Designing a minibinder against a CheX-like domain

The target is a bacterial protein containing a chemotaxis phosphatase CheX-like domain.

Target sequence: MSQLLQNLKDVTSEIFESMLFLFIEPPQEEVGWNGTGIQSRVRVIGPQTFTVGITVPLALGCQMATNFLGSGDQELTLENVFDALKEVTNVIAGNFVNKLKTGAAYQVQIPEAQPVFLEYGSHRPIKGVMWFEVDGQLIELFIKNG

The starting design is a helical minibinder of 78 residues.

Starting sequence: SRRRMSPKKRKFLEELVELMGPAIIAELLKRRAESGGEDSAESFEDAIKREVRRHFAGFDEETIEALEELFIEFLEEQ

Predicted starting complex, target first:
């Protein structure tokens, strides 16, 4: 695993723990998930332009939103869930940029989030993509050029 | 019963069904059509319930059961 990916993993783990009280663990197997989820991503503009993001199962996304907002399930809307995931991704991106320590200016753009369908077997290893488990559920963490 | 969900939680689940329902049902219909009427002993309602449990895995049982009912209602409105 590259130092860049390791830094992204470490930041994500810290943010999940401190903001959401969730723990990222190595996956038992990299089989992917099969169902619906939410992908949240943010572009970072600088000497190198890249996108970082997370993809989580829908139930975990709702749990993350509940934990982030400090409210019960009765307060959730789809808008709140997407907004919470965007903010989590924004915080991850900001902390990741701070770890770069290049002296160069980076600008974290406005996050975007959307529902995704993932089919069984579609989670083959891809450059810049990592898989983890959170509360027994598989998540995707990624960085890509552009 | 004491397990009745709040109006806000019910609305949230209805939003999920409205957002995801068409794609989930379309996927299921395509798969059943590709089976060409093979040994498909599973009723369509039972197939919907199975897909709901797969697509919304991780929610508690009460929520899953509510989603199953909402998906059946969604289908009946089509």

The target's site combines helical residues (Leu58, Ala59, Cys62, Leu78, Phe82), a loop (Glu75 to Thr77) and strands (Asn34 to Ile38, Pro115 to Phe117, Glu119, Gln137). The binder faces it with helix 1, helix 3 and the loop following helix 3.

Every structure here is computed, and every verdict on binding comes from a prediction of the interface rather than a measurement. Each trial modifies the incumbent, the best design so far, and is compared with it. Substitutions always refer to the binder.

1. The first trial combines F12Y, E15D and F59K. Binder Phe12 lies against target Cys62, Leu76, Thr77, Leu78 and Val81, Glu15 hydrogen-bonds to the target's Leu78 backbone, and Phe59 covers target Leu58, Ala59 and Cys62. With these substitutions, the target is predicted to be engaged far worse than by the incumbent. No reliable complex emerges. Adding polar groups to greasy contacts and shortening a hydrogen-bonding side chain could each contribute.

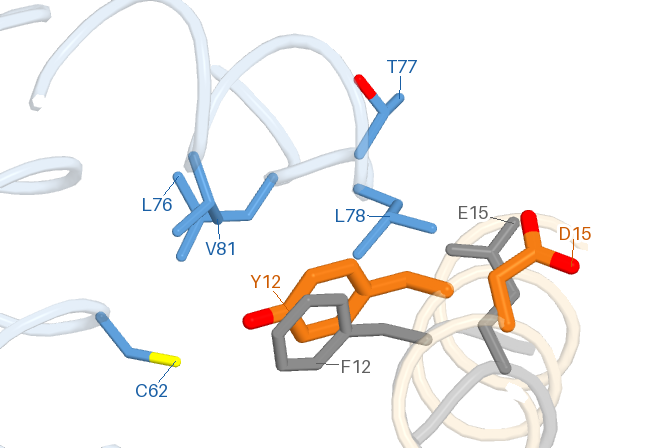
F12Y and E15D near target Cys62, Leu76 and Leu78, with old side chains gray, new ones orange and target residues blue. In every panel, a dashed line is a polar contact in that particular model; only those that persist from model to model count as bonds in the text.

2. Next come M20H, A23V, E27Y and R54Q. Binder Met20 touches target Thr36 and Pro115, Ala23 touches Phe117, Glu27 sits near the like-charged Glu119, and Arg54 hydrogen-bonds to Asn34. The variant's affinity is estimated to be lower than the incumbent's. Val23 and Tyr27 meet target Phe117, and Gln54 bonds to the Asn34 backbone. His20 exchanges target Pro115 for Leu58, and its polar ring may suit these nonpolar surroundings poorly.

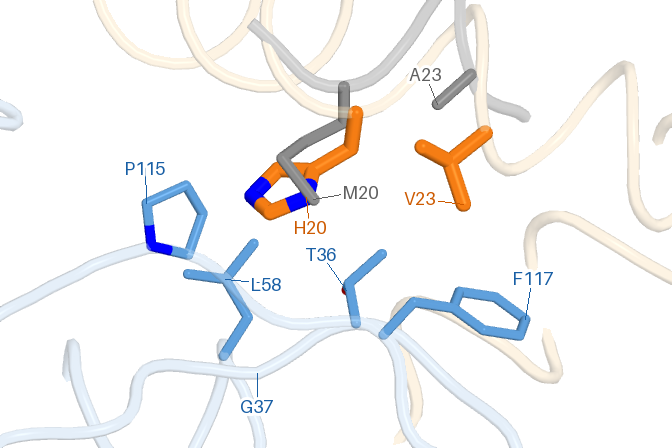
M20H and A23V beside target Thr36, Leu58, Pro115 and Phe117.

3. F12E, E15Y and L16R alter the binder residues gathered around target Leu78, of which Leu16 also reaches target Leu58. This variant is modelled as a far worse binder than the incumbent. Its placement is uncertain, plausibly because charges at 12 and 16 would have to shed water against a hydrophobic surface.

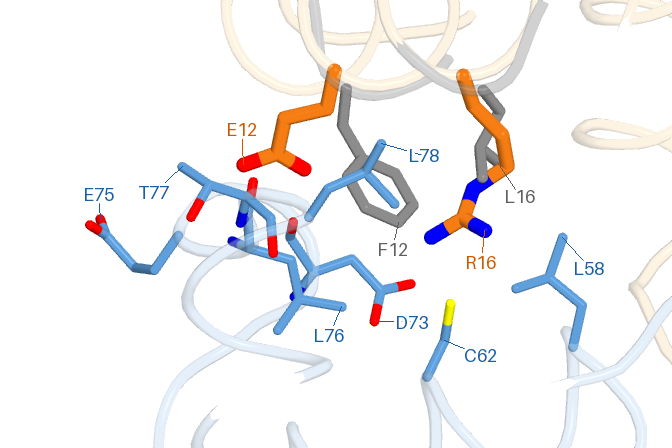
F12E and L16R overlaid on the earlier design's pose, near target Leu58, Cys62 and Leu78.

4. G58N changes a binder loop glycine that only grazes target Ala59 and Gln137. Carrying it, the binder is predicted to be impaired in binding relative to the incumbent. Asn58 rests on target Pro57, which does not explain the loss. The loop may depend on glycine's backbone freedom.

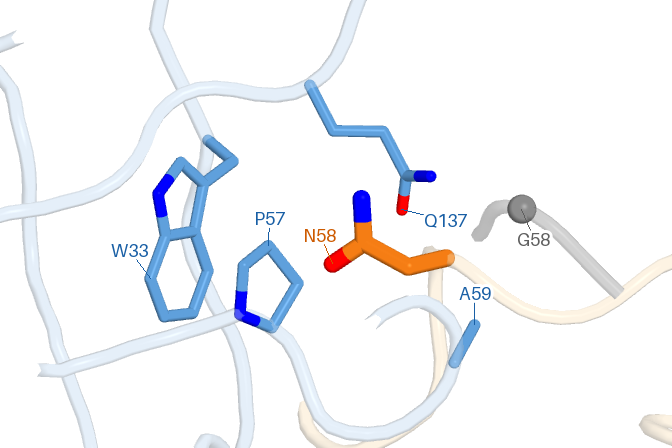
G58N near target Pro57, Ala59 and Gln137.

5. This trial makes S6R, L19H and F59T. Binder Ser6 has no lasting contact, Leu19 spans target Leu78 and Pro115, and Phe59 covers the patch around target Ala59. In silico, the set should lower affinity greatly. The complex cannot be placed with confidence, and replacing hydrophobic side chains at 19 and 59 with polar ones is a likely cause.

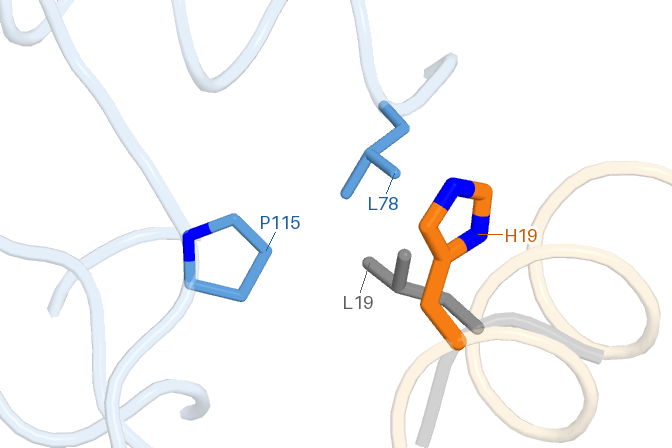
L19H beside target Leu78 and Pro115.

6. Here the substitutions are L19Y, A23N, R54W and F56R. Binder Leu19 touches target Leu78 and Pro115, Ala23 meets Phe117, Arg54 meets Asn34, and Phe56 leans on Leu58. With these in place, the target is expected to be engaged worse than by the incumbent. Tyr19 packs widely and bonds to the target's Gly37 backbone, Asn23 bonds to Thr36, and Trp54 stays on Asn34. However, Arg56 finds no stable partner, and binder Leu16, Met20 and Phe59 each lose some packing. New hydrogen bonds apparently do not repay the disturbance.

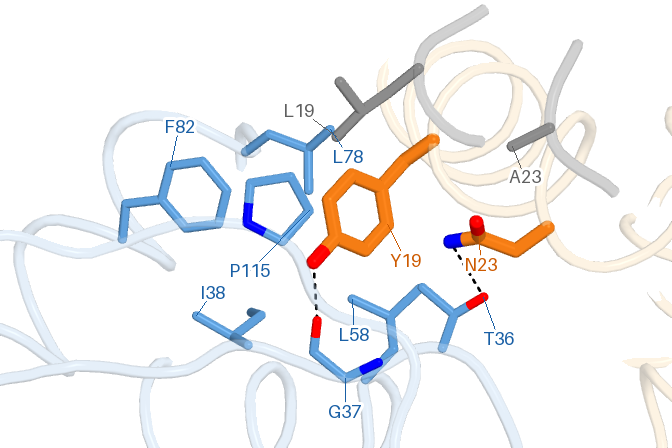
L19Y and A23N near target Thr36, Gly37, Leu78 and Pro115.

7. K9Y, F12P, F56Q and F59I replace binder Lys9, which has no regular partner, and the phenylalanines that pack around target Leu58, Cys62 and Leu78. Affinity is estimated to be far below the incumbent's. The prediction yields no dependable arrangement. Much aromatic surface is removed, and proline probably distorts helix 1.

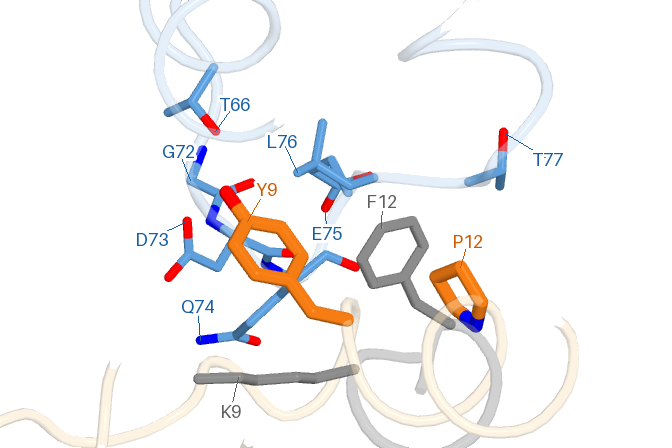
F12P and K9Y overlaid on the earlier design's pose, near target Glu75, Leu76 and Thr77.

8. Now consider L19V, A23M and H55S. Binder Leu19 contacts target Leu78 and Pro115, Ala23 contacts Phe117, and His55 rests on Gly35. The variant is predicted to be a better binder than the incumbent, and all three substitutions carry forward. Val19 keeps the old contacts, while Met23 stretches along target Pro115, Val116 and Phe117. The backbone of Ser55 hydrogen-bonds with target Thr36, which binder Ile24 now touches too. A smaller residue at 55 may let the backbones approach, although the individual contributions are unresolved.

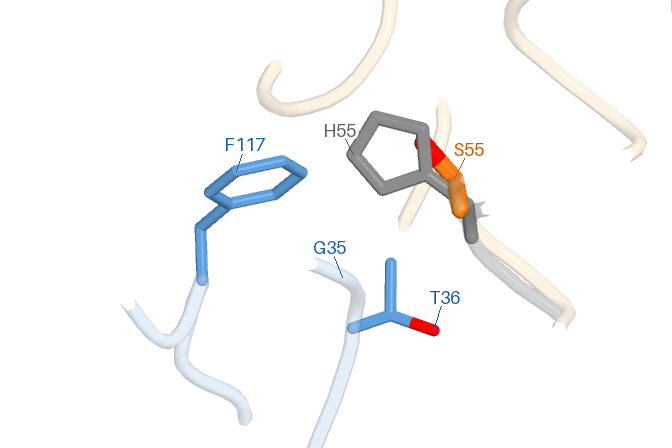
H55S beside target Gly35, Thr36 and Phe117.

9. F12M alone replaces the binder ring lying among target Cys62, Leu76, Thr77, Leu78 and Val81. Carrying it, the binder is computed to be severely impaired in binding against the incumbent. Met12 retains only target Leu76 and Thr77. Hydrophobicity seems insufficient here, perhaps because the flexible chain does not settle against Leu78.

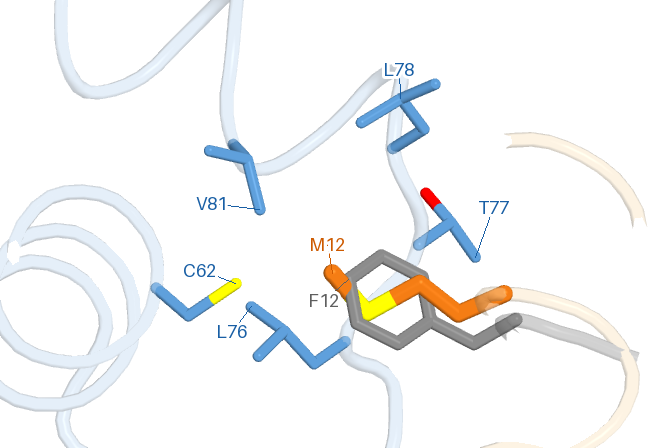
F12M near target Cys62, Leu76, Thr77, Leu78 and Val81.

10. This trial combines L16M, M20R, E27Q and S55M. Binder Leu16 touches target Leu58 and Leu78, Met20 lies among Thr36, Leu58 and Pro115, Glu27 touches Phe117, and Ser55 bonds to Thr36. In silico, these changes should lower affinity sharply. No trustworthy binding geometry results. A buried charge at 20 and renewed bulk at 55 are both plausible causes.

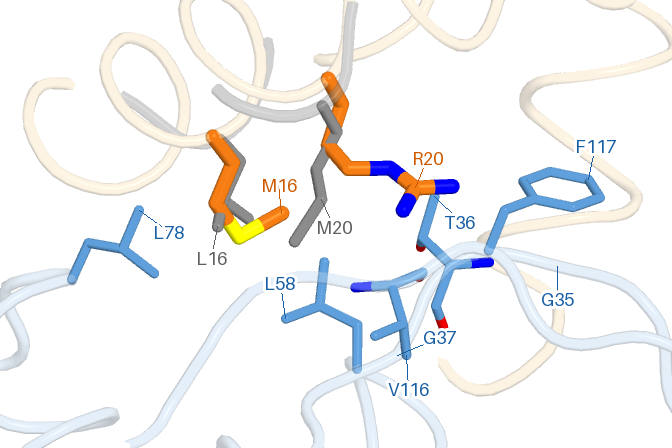
M20R and L16M overlaid on the earlier design's pose, near target Thr36, Leu58 and Leu78.

11. E15Q removes the charge from the binder residue that packs against target Leu78 and bonds to its backbone. With it in place, the target is predicted to be engaged about as well as by the incumbent, which stays. Gln15 preserves both interactions, suggesting that reach and hydrogen bonding matter more than charge.

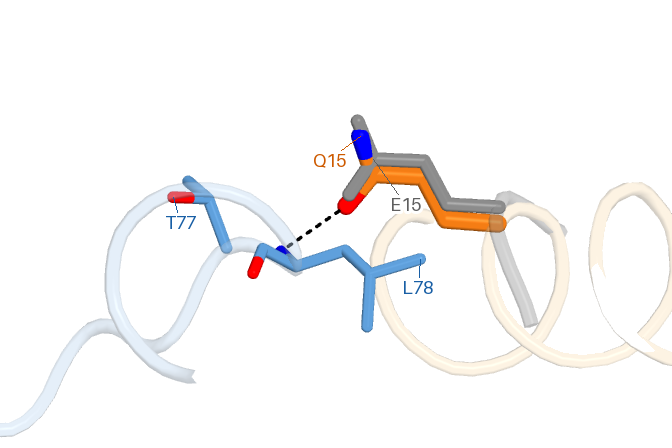
E15Q beside target Thr77 and Leu78.

12. Next are F12Y, M20I, E27T and A57L. Binder Phe12 occupies the patch around target Leu78, Met20 touches Thr36, Leu58 and Pro115, Glu27 meets Phe117, and Ala57 brushes Ala59. Estimated affinity is much lower than the incumbent's, and the docking is unreliable. F12Y also appears in trial 1, so its hydroxyl may be unwelcome, but neither trial isolates it.

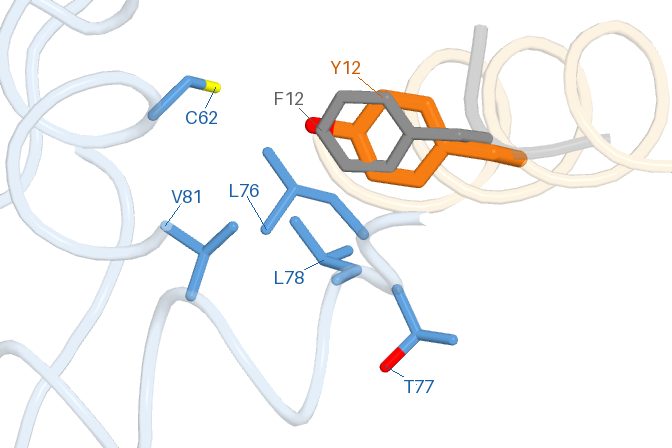
F12Y near target Cys62, Leu76, Leu78 and Val81.

13. M20F puts a ring where binder Met20 meets target Thr36, Leu58 and Pro115. The variant is modelled as a better binder than the incumbent and replaces it. Phe20 keeps the same partners, probably filling the space more completely. Binder Ser55 gains packing on target Phe117 and Phe56 on Thr36, while Arg54 loses its packing on Asn34.

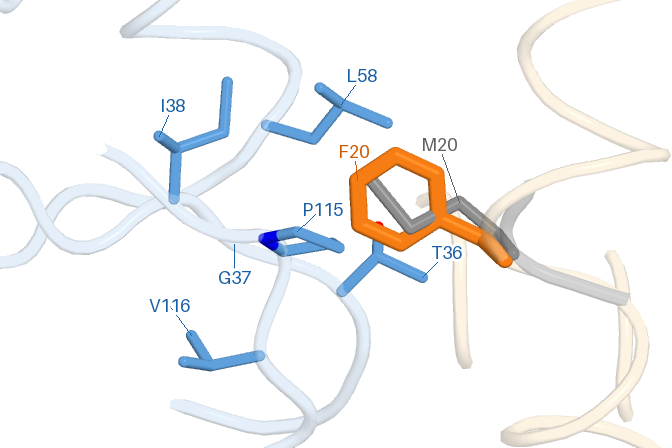
M20F among target Thr36, Gly37, Leu58 and Pro115.

14. F12L, L16I, F20Y and I24V all fall on helix 1. Binder Phe12 and Leu16 share target Leu78, Phe20 sits among Thr36, Leu58 and Pro115, and Ile24 touches Thr36. So substituted, the binder is predicted to be improved in binding over the incumbent, and the whole set carries forward. Tyr20 keeps its packing and adds a hydrogen bond to the target's Gly37 backbone, a plausible but unisolated source of the gain. Ile16 keeps its partners, and Val24 makes only glancing contact. Leu12 gives up target Cys62 and Val81 but, unlike Met12, holds Leu78, which may be why it is tolerated.

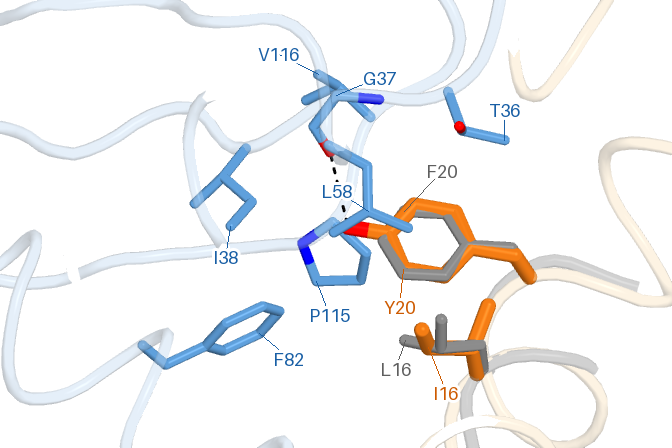
F20Y and L16I near target Thr36, Gly37, Leu58 and Pro115.

15. E27A trims binder Glu27, which touches target Phe117 and lies near the negatively charged Glu119. In silico, this should leave affinity about the same, so the incumbent stands. Ala27 still meets target Phe117. The repulsion it removes was probably mild, perhaps because water screens it.

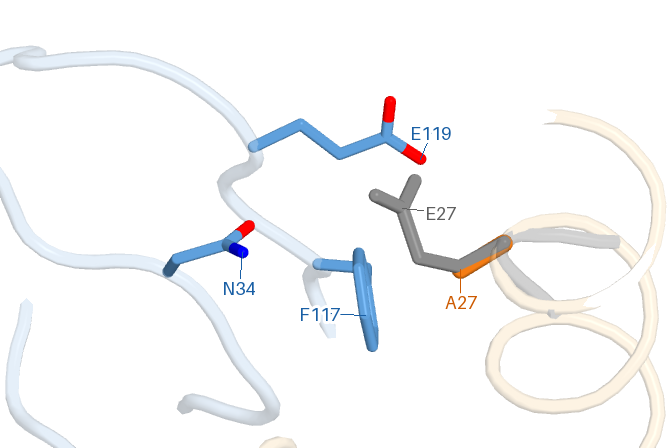
E27A near target Asn34, Phe117 and Glu119.

16. This trial makes E27Q, E51D and F59E. Binder Glu27 neighbours target Phe117 and Glu119, Glu51 skims Phe117, and Phe59 covers Leu58, Ala59 and Cys62. With these in place, the target is expected to be engaged worse than by the incumbent. Gln27 gains a hydrogen bond to target Glu119, but Asp51 only brushes Asn34 and Glu59 only Ala59. Binder Ser55 also loses its Thr36 bonds and Phe117 contact. These losses and the uncovered hydrophobic patch probably outweigh the new bond.

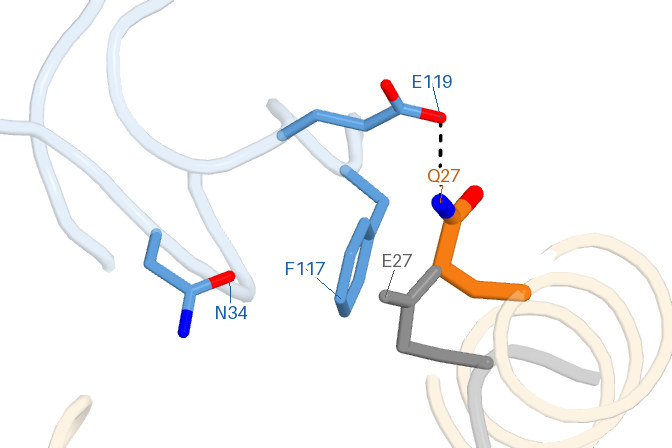
E27Q near target Asn34, Phe117 and Glu119.

17. E15Q, K30R and S55A change binder Glu15, bonded to the target's Leu78 backbone, Lys30, salt-bridged to Glu119, and Ser55, bonded to Thr36. Affinity is estimated to be close to that of the incumbent, which is retained. Gln15 and Ala55 keep the existing contacts, as expected at 55 if the binder's backbone does the bonding. Arg30 has no persistent partner, so the salt bridge appears dispensable.

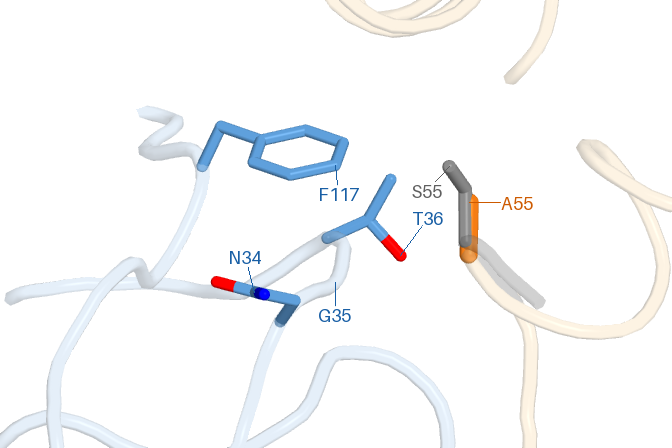
S55A beside target Gly35, Thr36 and Phe117.

The best design overall comes from trial 14 and is predicted to bind far better than the start, with a confidently modelled interface. It carries F12L, L16I, L19V, M20Y, A23M, I24V and H55S.

Final sequence: SRRRMSPKKRKLLEEIVEVYGPMVIAELLKRRAESGGEDSAESFEDAIKREVRRSFAGFDEETIEALEELFIEFLEEQ

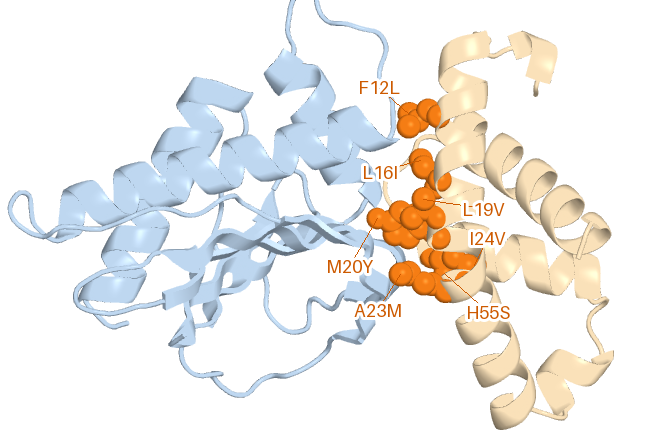
The final complex, with the target pale blue, the binder pale orange and side chains that differ from the start as orange spheres.

The predictions favor a hydrophobic face on helix 1. Binder positions 12, 16 and 19 surround target Leu78, with leucine or phenylalanine at 12 and branched aliphatic residues at 16 and 19. Position 20 suits an aromatic ring among target Thr36, Leu58 and Pro115, with tyrosine also reaching the Gly37 backbone. Methionine at 23 covers the target strand from Pro115 to Phe117.

Across the rest of the interface, they favor glutamate or glutamine at 15 for the target's Leu78 backbone, a small residue at 55 whose backbone can meet target Thr36, phenylalanines at 56 and 59 over target Leu58, and glycine at 58. The binder's charges at 27 and 30, near target Glu119, appear to matter little.

The predictions disfavor methionine at 12 and asparagine at 58. Combined substitutions also argue, less directly, against proline or tyrosine at 12, charges on the hydrophobic face, and hydrogen bonds gained at the expense of packing.